Minibinder mutations against a Myxococcota TIR domain-containing protein

The target is a TIR domain-containing protein from Myxococcota.

Target sequence: MSQSLFVSYVYEDKRFFDEVRAWATRGALGDVTVTGEAADVRQDGAAAIEAHLKPKIQGATAVLVLVGNDTHNHDWVRRELAWATSANKRVLAARLPGTTGALPLGFTHLHLLPFDPSSIRKVLGT

Starting binder sequence: GLEELEKEKEELKEILRESFELAEEIRKIDPELGDKVEERAIDIFQVAMEKVQKKIREEEEREAAQ

Co-folded model of the target and the binder:
């Protein structure tokens, strides 16, 4: 069955999200549909943003956060992780190359996967 | 021990879920207040979960050293 991976990232890291989508398109993640939206660029009110994001997170197999230099400081990244946690979704984290930033408080225990498709696919089990 | 700490972790997740449900009910009456309740619930969860996870790491390290 096709599985769904919601990717949480900040806009400055969009090129890495584009890589994840490319991996999915060419089958490198297995039969996985990738969704995601940059957490720091939506200008809608909080209710509209939640109505847009919540169904995507609740429908996802897993949530993957791309950890760059500034990921821990973004309000919507922590919200997405909290929504995923409250919905009992598996949360994965990947270290973006050349970055040293952290996960948001409360999520700092997550193992940081290498940013490559085989490592992510192995954890997804696809 | 680890069993008690893992139970505390699951209780925090349940509290977060319940707080989000409350925030949704409040939004029906006052959307801005509902947003603030959700924000506060996340703030509390982050601090509490970080503390519990730190204790779990310390206990795991202690057991691994045996």

Every structure and every conclusion about binding here comes from computational prediction rather than measurement.

1. R27Q with Q46I is predicted to weaken binding greatly. In the starting design, R27 on the binder's first helix forms a salt bridge with target E50. On the second helix, Q46 lies against target R78 and L105, hydrogen bonding to R78 and the L105 backbone. Glutamine lacks the charge for that bridge, and isoleucine cannot make those hydrogen bonds. Either could matter, but the variant cannot be placed reliably on the target. The starting design remains the running best.

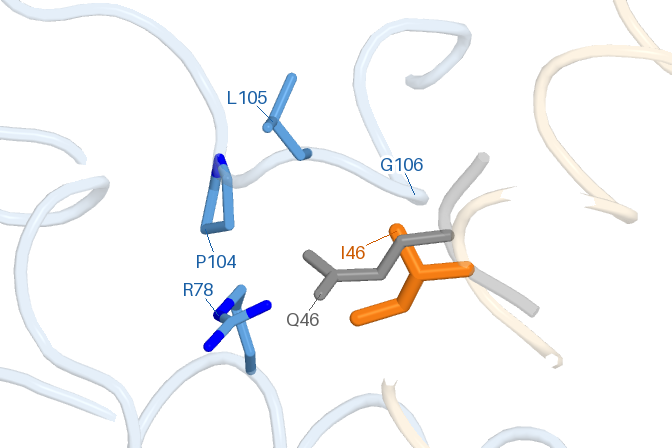
Binder mutation Q46I beside target R78, P104, L105 and G106, with the old side chain in gray, the new one in orange and target residues in blue. Throughout, dashed lines are the polar contacts of just the one model drawn; the text goes by what most predictions agree on, which may be fewer bonds.

2. K13F with D35E is expected to give a much weaker binder. K13, on the first helix, rests against target T85, while D35, on the second, only grazes target A46 and A47. Replacing a flexible, charged lysine with a rigid ring is the more drastic change, but the modelled placement is too uncertain to show which mutation is responsible. Neither is kept.

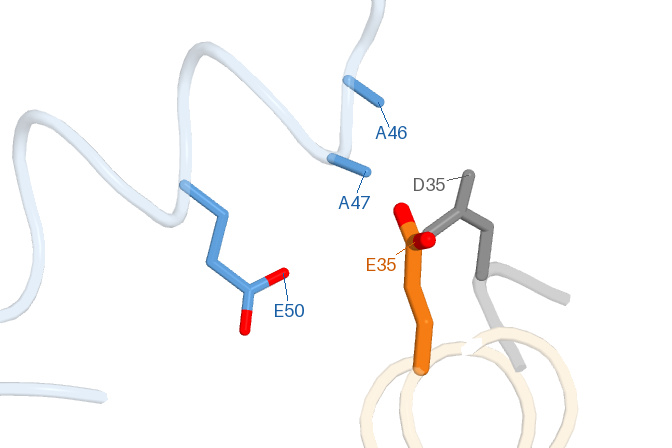
Binder mutation D35E with target A46, A47 and E50.

3. E38Y with E39Y brings a large predicted loss. On the binder's second helix, E38 hydrogen bonds to target W83, despite lying near the like-charged target E50, and E39 forms salt bridges with target R78 and R79. The tyrosines add bulk and remove negative charge facing those arginines, which may be why no dependable complex emerges. The running best is unchanged.

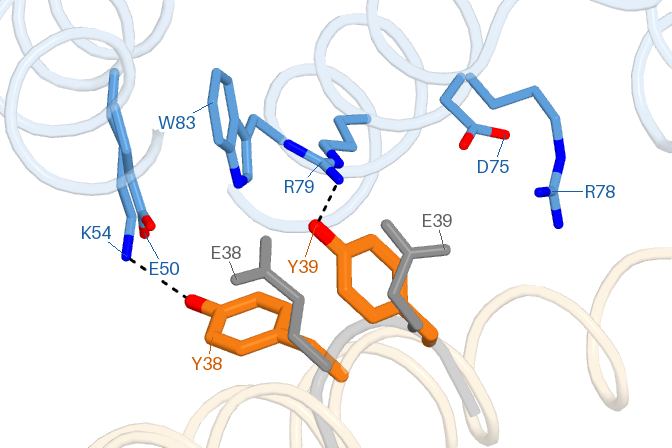
Binder mutations E38Y and E39Y with target E50, K54, D75, R78, R79 and W83.

4. F20L with D43E leaves predicted binding about the same. F20, on the first helix, sits against target A82, W83 and S86, which the smaller leucine only brushes. On the second helix, D43 has a salt bridge to target R78, whereas E43 finds no lasting partner. Binder Q46 also loses its hydrogen bond to R78. New contacts may compensate, as binder D35 pairs with target R79 and binder R57 meets target H109. The variant is not carried forward.

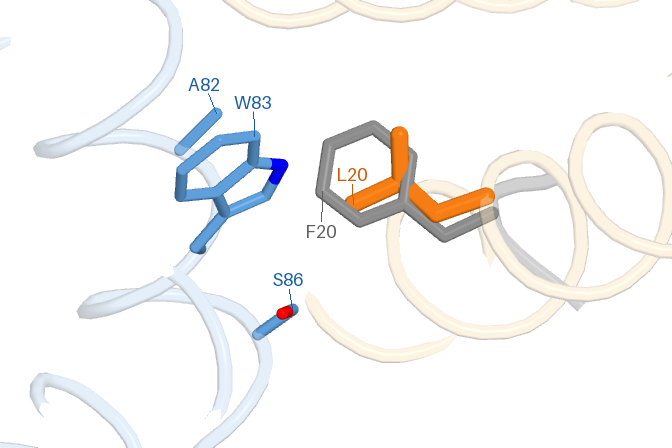
Binder mutation F20L with target A82, W83 and S86.

5. F20L with I42W is predicted to bind far more weakly. I42, on the second helix, nestles against target R78, R79 and A82, and the variant has no trustworthy docked position. Since F20L is tolerated in variant 4, tryptophan is the likelier cause, perhaps being too large for the space isoleucine fills. Both mutations are dropped.

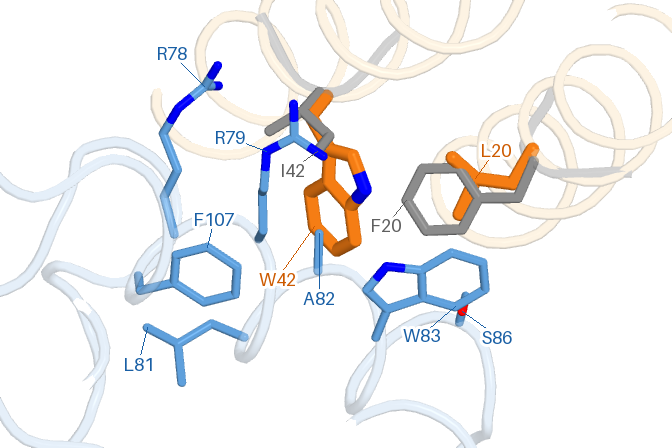
Binder mutations I42W and F20L, laid onto the earlier design's pose, with target R78, R79, L81, A82, W83, S86 and F107.

6. R17E with Q53D is predicted to weaken binding. Position 17, on the first helix, only skims target S86 with either side chain. Q53, late in the second helix, touches target H109 and hydrogen bonds to it; the shorter aspartate keeps the contact but loses the bond. That loss or the added negative charge from either mutation could be responsible. The starting design stays the running best.

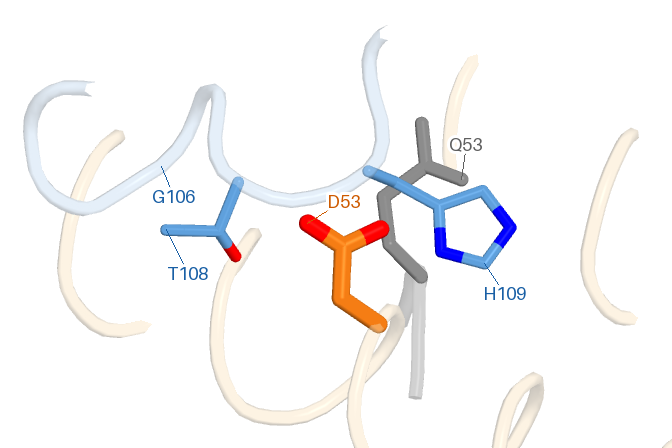
Binder mutation Q53D with target G106, T108 and H109.

7. For D43T with Q46N, the predicted loss is large. T43 gives up the salt bridge to target R78. N46 still touches target R78 and L105 but makes neither of glutamine's hydrogen bonds, presumably because it is shorter. Binder I42 also loses contact with R78, and binder F45 with target F107. Variant 4 tolerates losing the same salt bridge, which points toward position 46 without isolating it. The pair is discarded.

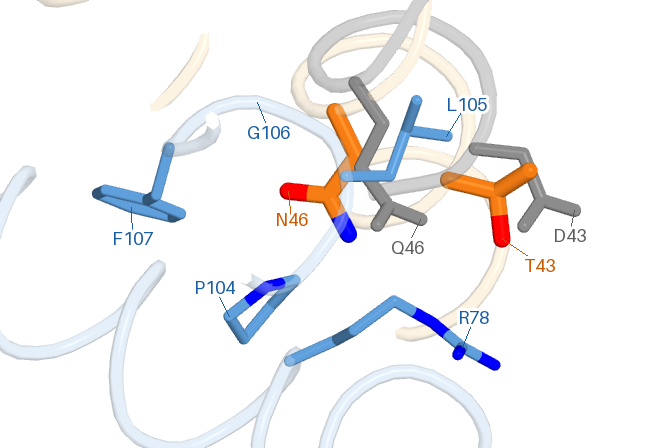
Binder mutations Q46N and D43T with target R78, P104, L105, G106 and F107.

8. L16F with E24A is expected to make a weaker binder. Both positions are on the first helix. L16 fits against target A82 and S86, but phenylalanine holds no stable contact, suggesting that the ring fits poorly. A24 removes a negative charge near target E50, which should help in principle. Neither this nor new contacts elsewhere, including a salt bridge from binder D35 to target R79, offsets the loss. The running best stands.

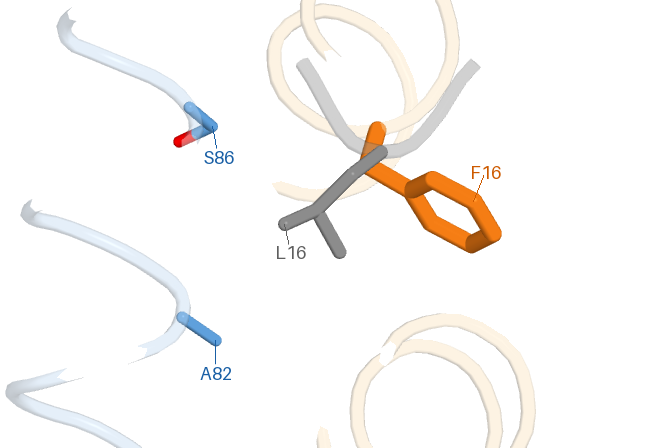
Binder mutation L16F with target A82 and S86.

9. Q53E alone is predicted to bind more weakly. Glutamate, like glutamine, touches and hydrogen bonds to target H109, and binder E38 even gains a salt bridge to target K54, so the contacts do not explain the result. Together with variant 6, it suggests that negative charge is unwelcome at position 53. Glutamine is retained.

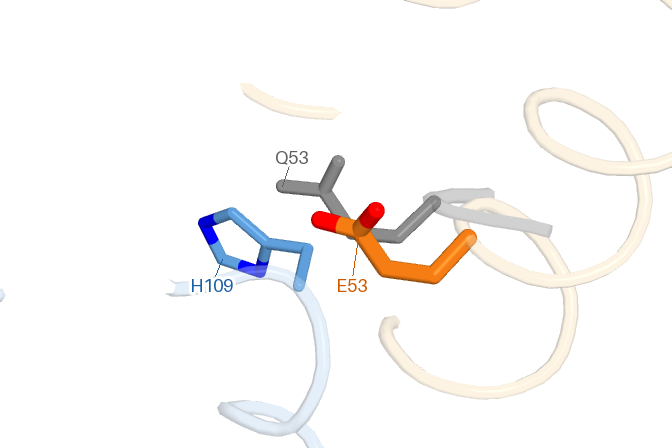
Binder mutation Q53E with target H109.

10. F45V is predicted to weaken binding sharply. From the second helix, the F45 ring reaches target T85 and F107, while the small valine keeps hold of neither. Neighbouring contacts suffer too: binder I42 and Q46 no longer lie against target R78, and Q46 loses its hydrogen bond to the target L105 backbone. The ring therefore seems to help seat this stretch of helix, and it stays.

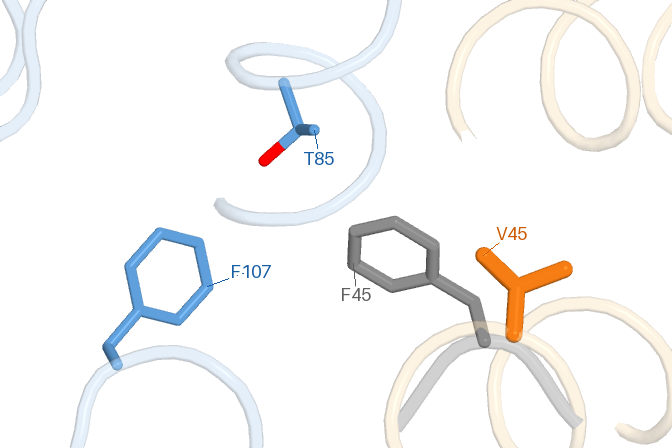
Binder mutation F45V with target T85 and F107.

11. K13Y is expected to give a far weaker binder. Lysine lies against target T85, but with tyrosine the model cannot settle on a binding position. This single mutation echoes K13F in variant 2, suggesting that an aromatic ring is a poor substitute here, through either its bulk or the missing charge. The starting design is still the running best.

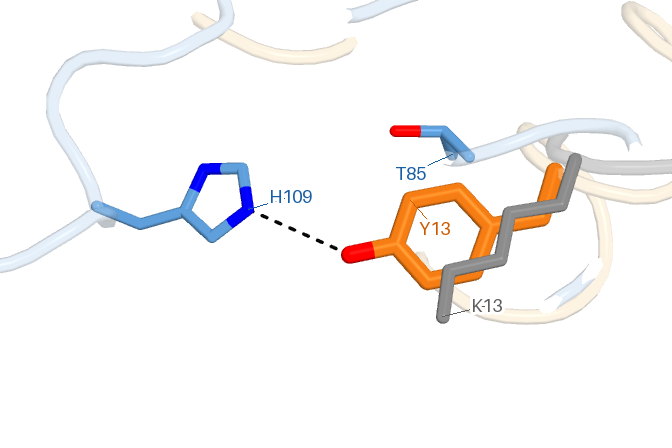
Binder mutation K13Y with target T85 and H109.

12. M49Y is predicted to strengthen binding. On the second helix, methionine touches only target G106, whereas tyrosine also reaches target T85. Glycine has no side chain, so it plausibly leaves room for a broad ring to cover more surface. Binder K13 gains a hydrogen bond to target N88, although binder F45 loses contact with target F107. This variant becomes the running best.

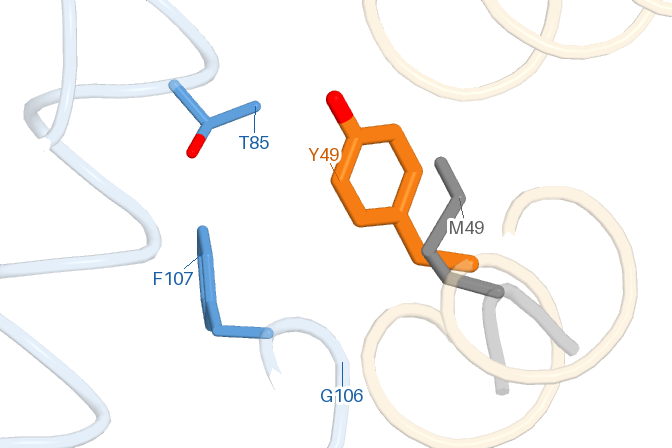
Binder mutation M49Y with target T85, G106 and F107.

13. R27K with D43S yields a predicted gain. Lysine preserves the salt bridge to target E50 without arginine's close approach to the positively charged target R79. Serine replaces the salt bridge to target R78 with a hydrogen bond. Binder R17 settles against target S86, while binder I42 loses touch with R78. Reduced repulsion is a plausible explanation, but the two effects cannot be separated. Both mutations join M49Y in the running best.

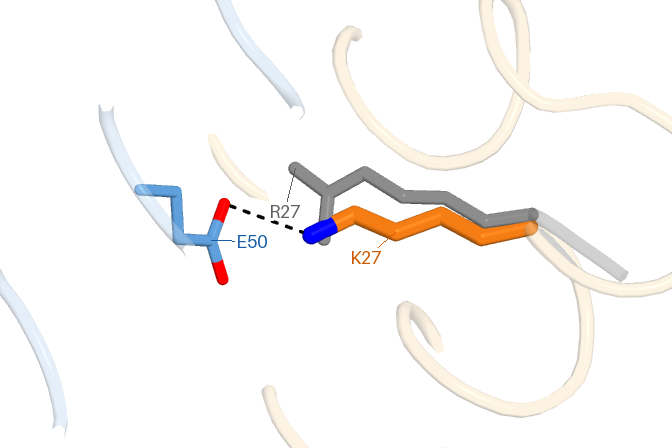
Binder mutation R27K with target E50.

14. F20W with S43Y is predicted to bind much more weakly. Tryptophan keeps phenylalanine's contacts with target A82 and W83 but not S86. Tyrosine trades serine's hydrogen bond to target R78 for contact with target L105, and binder E38 loses its hydrogen bond to W83. Either enlarged side chain could be disturbing the fit. Variant 13 remains the running best.

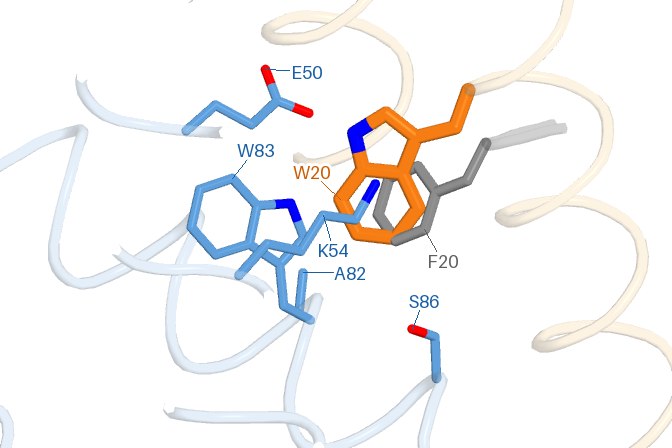
Binder mutation F20W with target E50, K54, A82, W83 and S86.

15. D35E with Q53H is expected to make a stronger binder. In the running best, D35 pairs with target R79 but lies near the like-charged target E50; E35 leaves both and rests against target A47. H53 keeps contact with target H109 without a hydrogen bond, so that bond appears dispensable. Binder E38 gains a salt bridge to target K54 and binder Y49 reaches target F107, while binder R17 and R57 lose their contacts with target S86 and H109, respectively. Neither mutation can be credited alone, and both enter the running best.

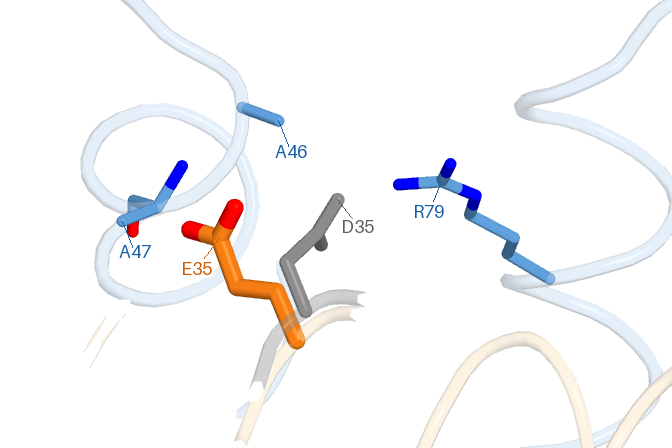
Binder mutation D35E with target A46, A47 and R79.

16. F45Y produces a large predicted loss. Phenylalanine sits against target T85, which tyrosine only grazes. Nearby binder residues rearrange: L16 shifts from target A82 to T85, Y49 leaves T85 and gains a hydrogen bond to target H109, and E38 loses its bond to target W83. The added hydroxyl probably does not fit this snug site. Phenylalanine is kept.

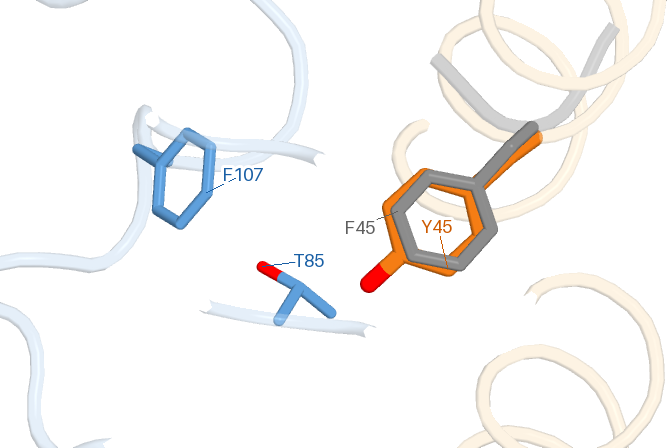
Binder mutation F45Y with target T85 and F107.

The best design overall is variant 15, carrying R27K, D35E, D43S, M49Y and Q53H. It is predicted to bind far more tightly than the starting design, with a confidently modelled interface.

Final binder sequence: GLEELEKEKEELKEILRESFELAEEIKKIDPELGEKVEERAISIFQVAYEKVHKKIREEEEREAAQ

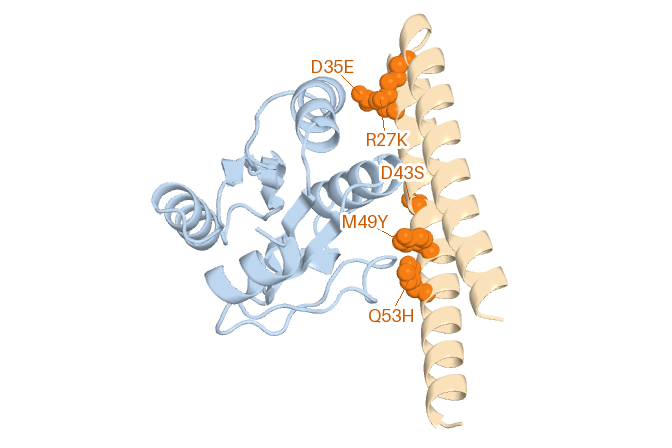
The whole final complex, with the target in pale blue, the binder in pale orange and side chains that differ from the start as orange spheres.

Against this target, the predictions favor closely fitted hydrophobic side chains along the helix bearing target A82, W83, T85 and S86, supplied by binder L16, F20, I42 and F45. Position 45 is demanding, with both valine and tyrosine faring far worse than phenylalanine. Variants with larger rings at 16, 20 or 42 also lose, though each has a second mutation. Binder position 13 favors lysine, which reaches target T85 and N88, over an aromatic residue.

The target loop from L105 to H109 favors a mix of rings and hydrogen-bonding groups. Binder Y49 covers G106 and F107, and is the clearest individual predicted gain. Binder Q46 bonds to the L105 backbone, while binder E50, never varied, bonds to the G106 backbone and T108. Opposite H109, binder position 53 accepts histidine or glutamine, and acidic residues are best avoided.

Around the target's charged residues, the predictions favor complementary partners: binder K27 for target E50, binder E38 for target K54 and W83, and binder E39 for target R78 and R79. A small serine at binder position 43 is enough to hydrogen bond to R78. Variants that replace these charged or polar residues with tyrosine are predicted to bind much more weakly.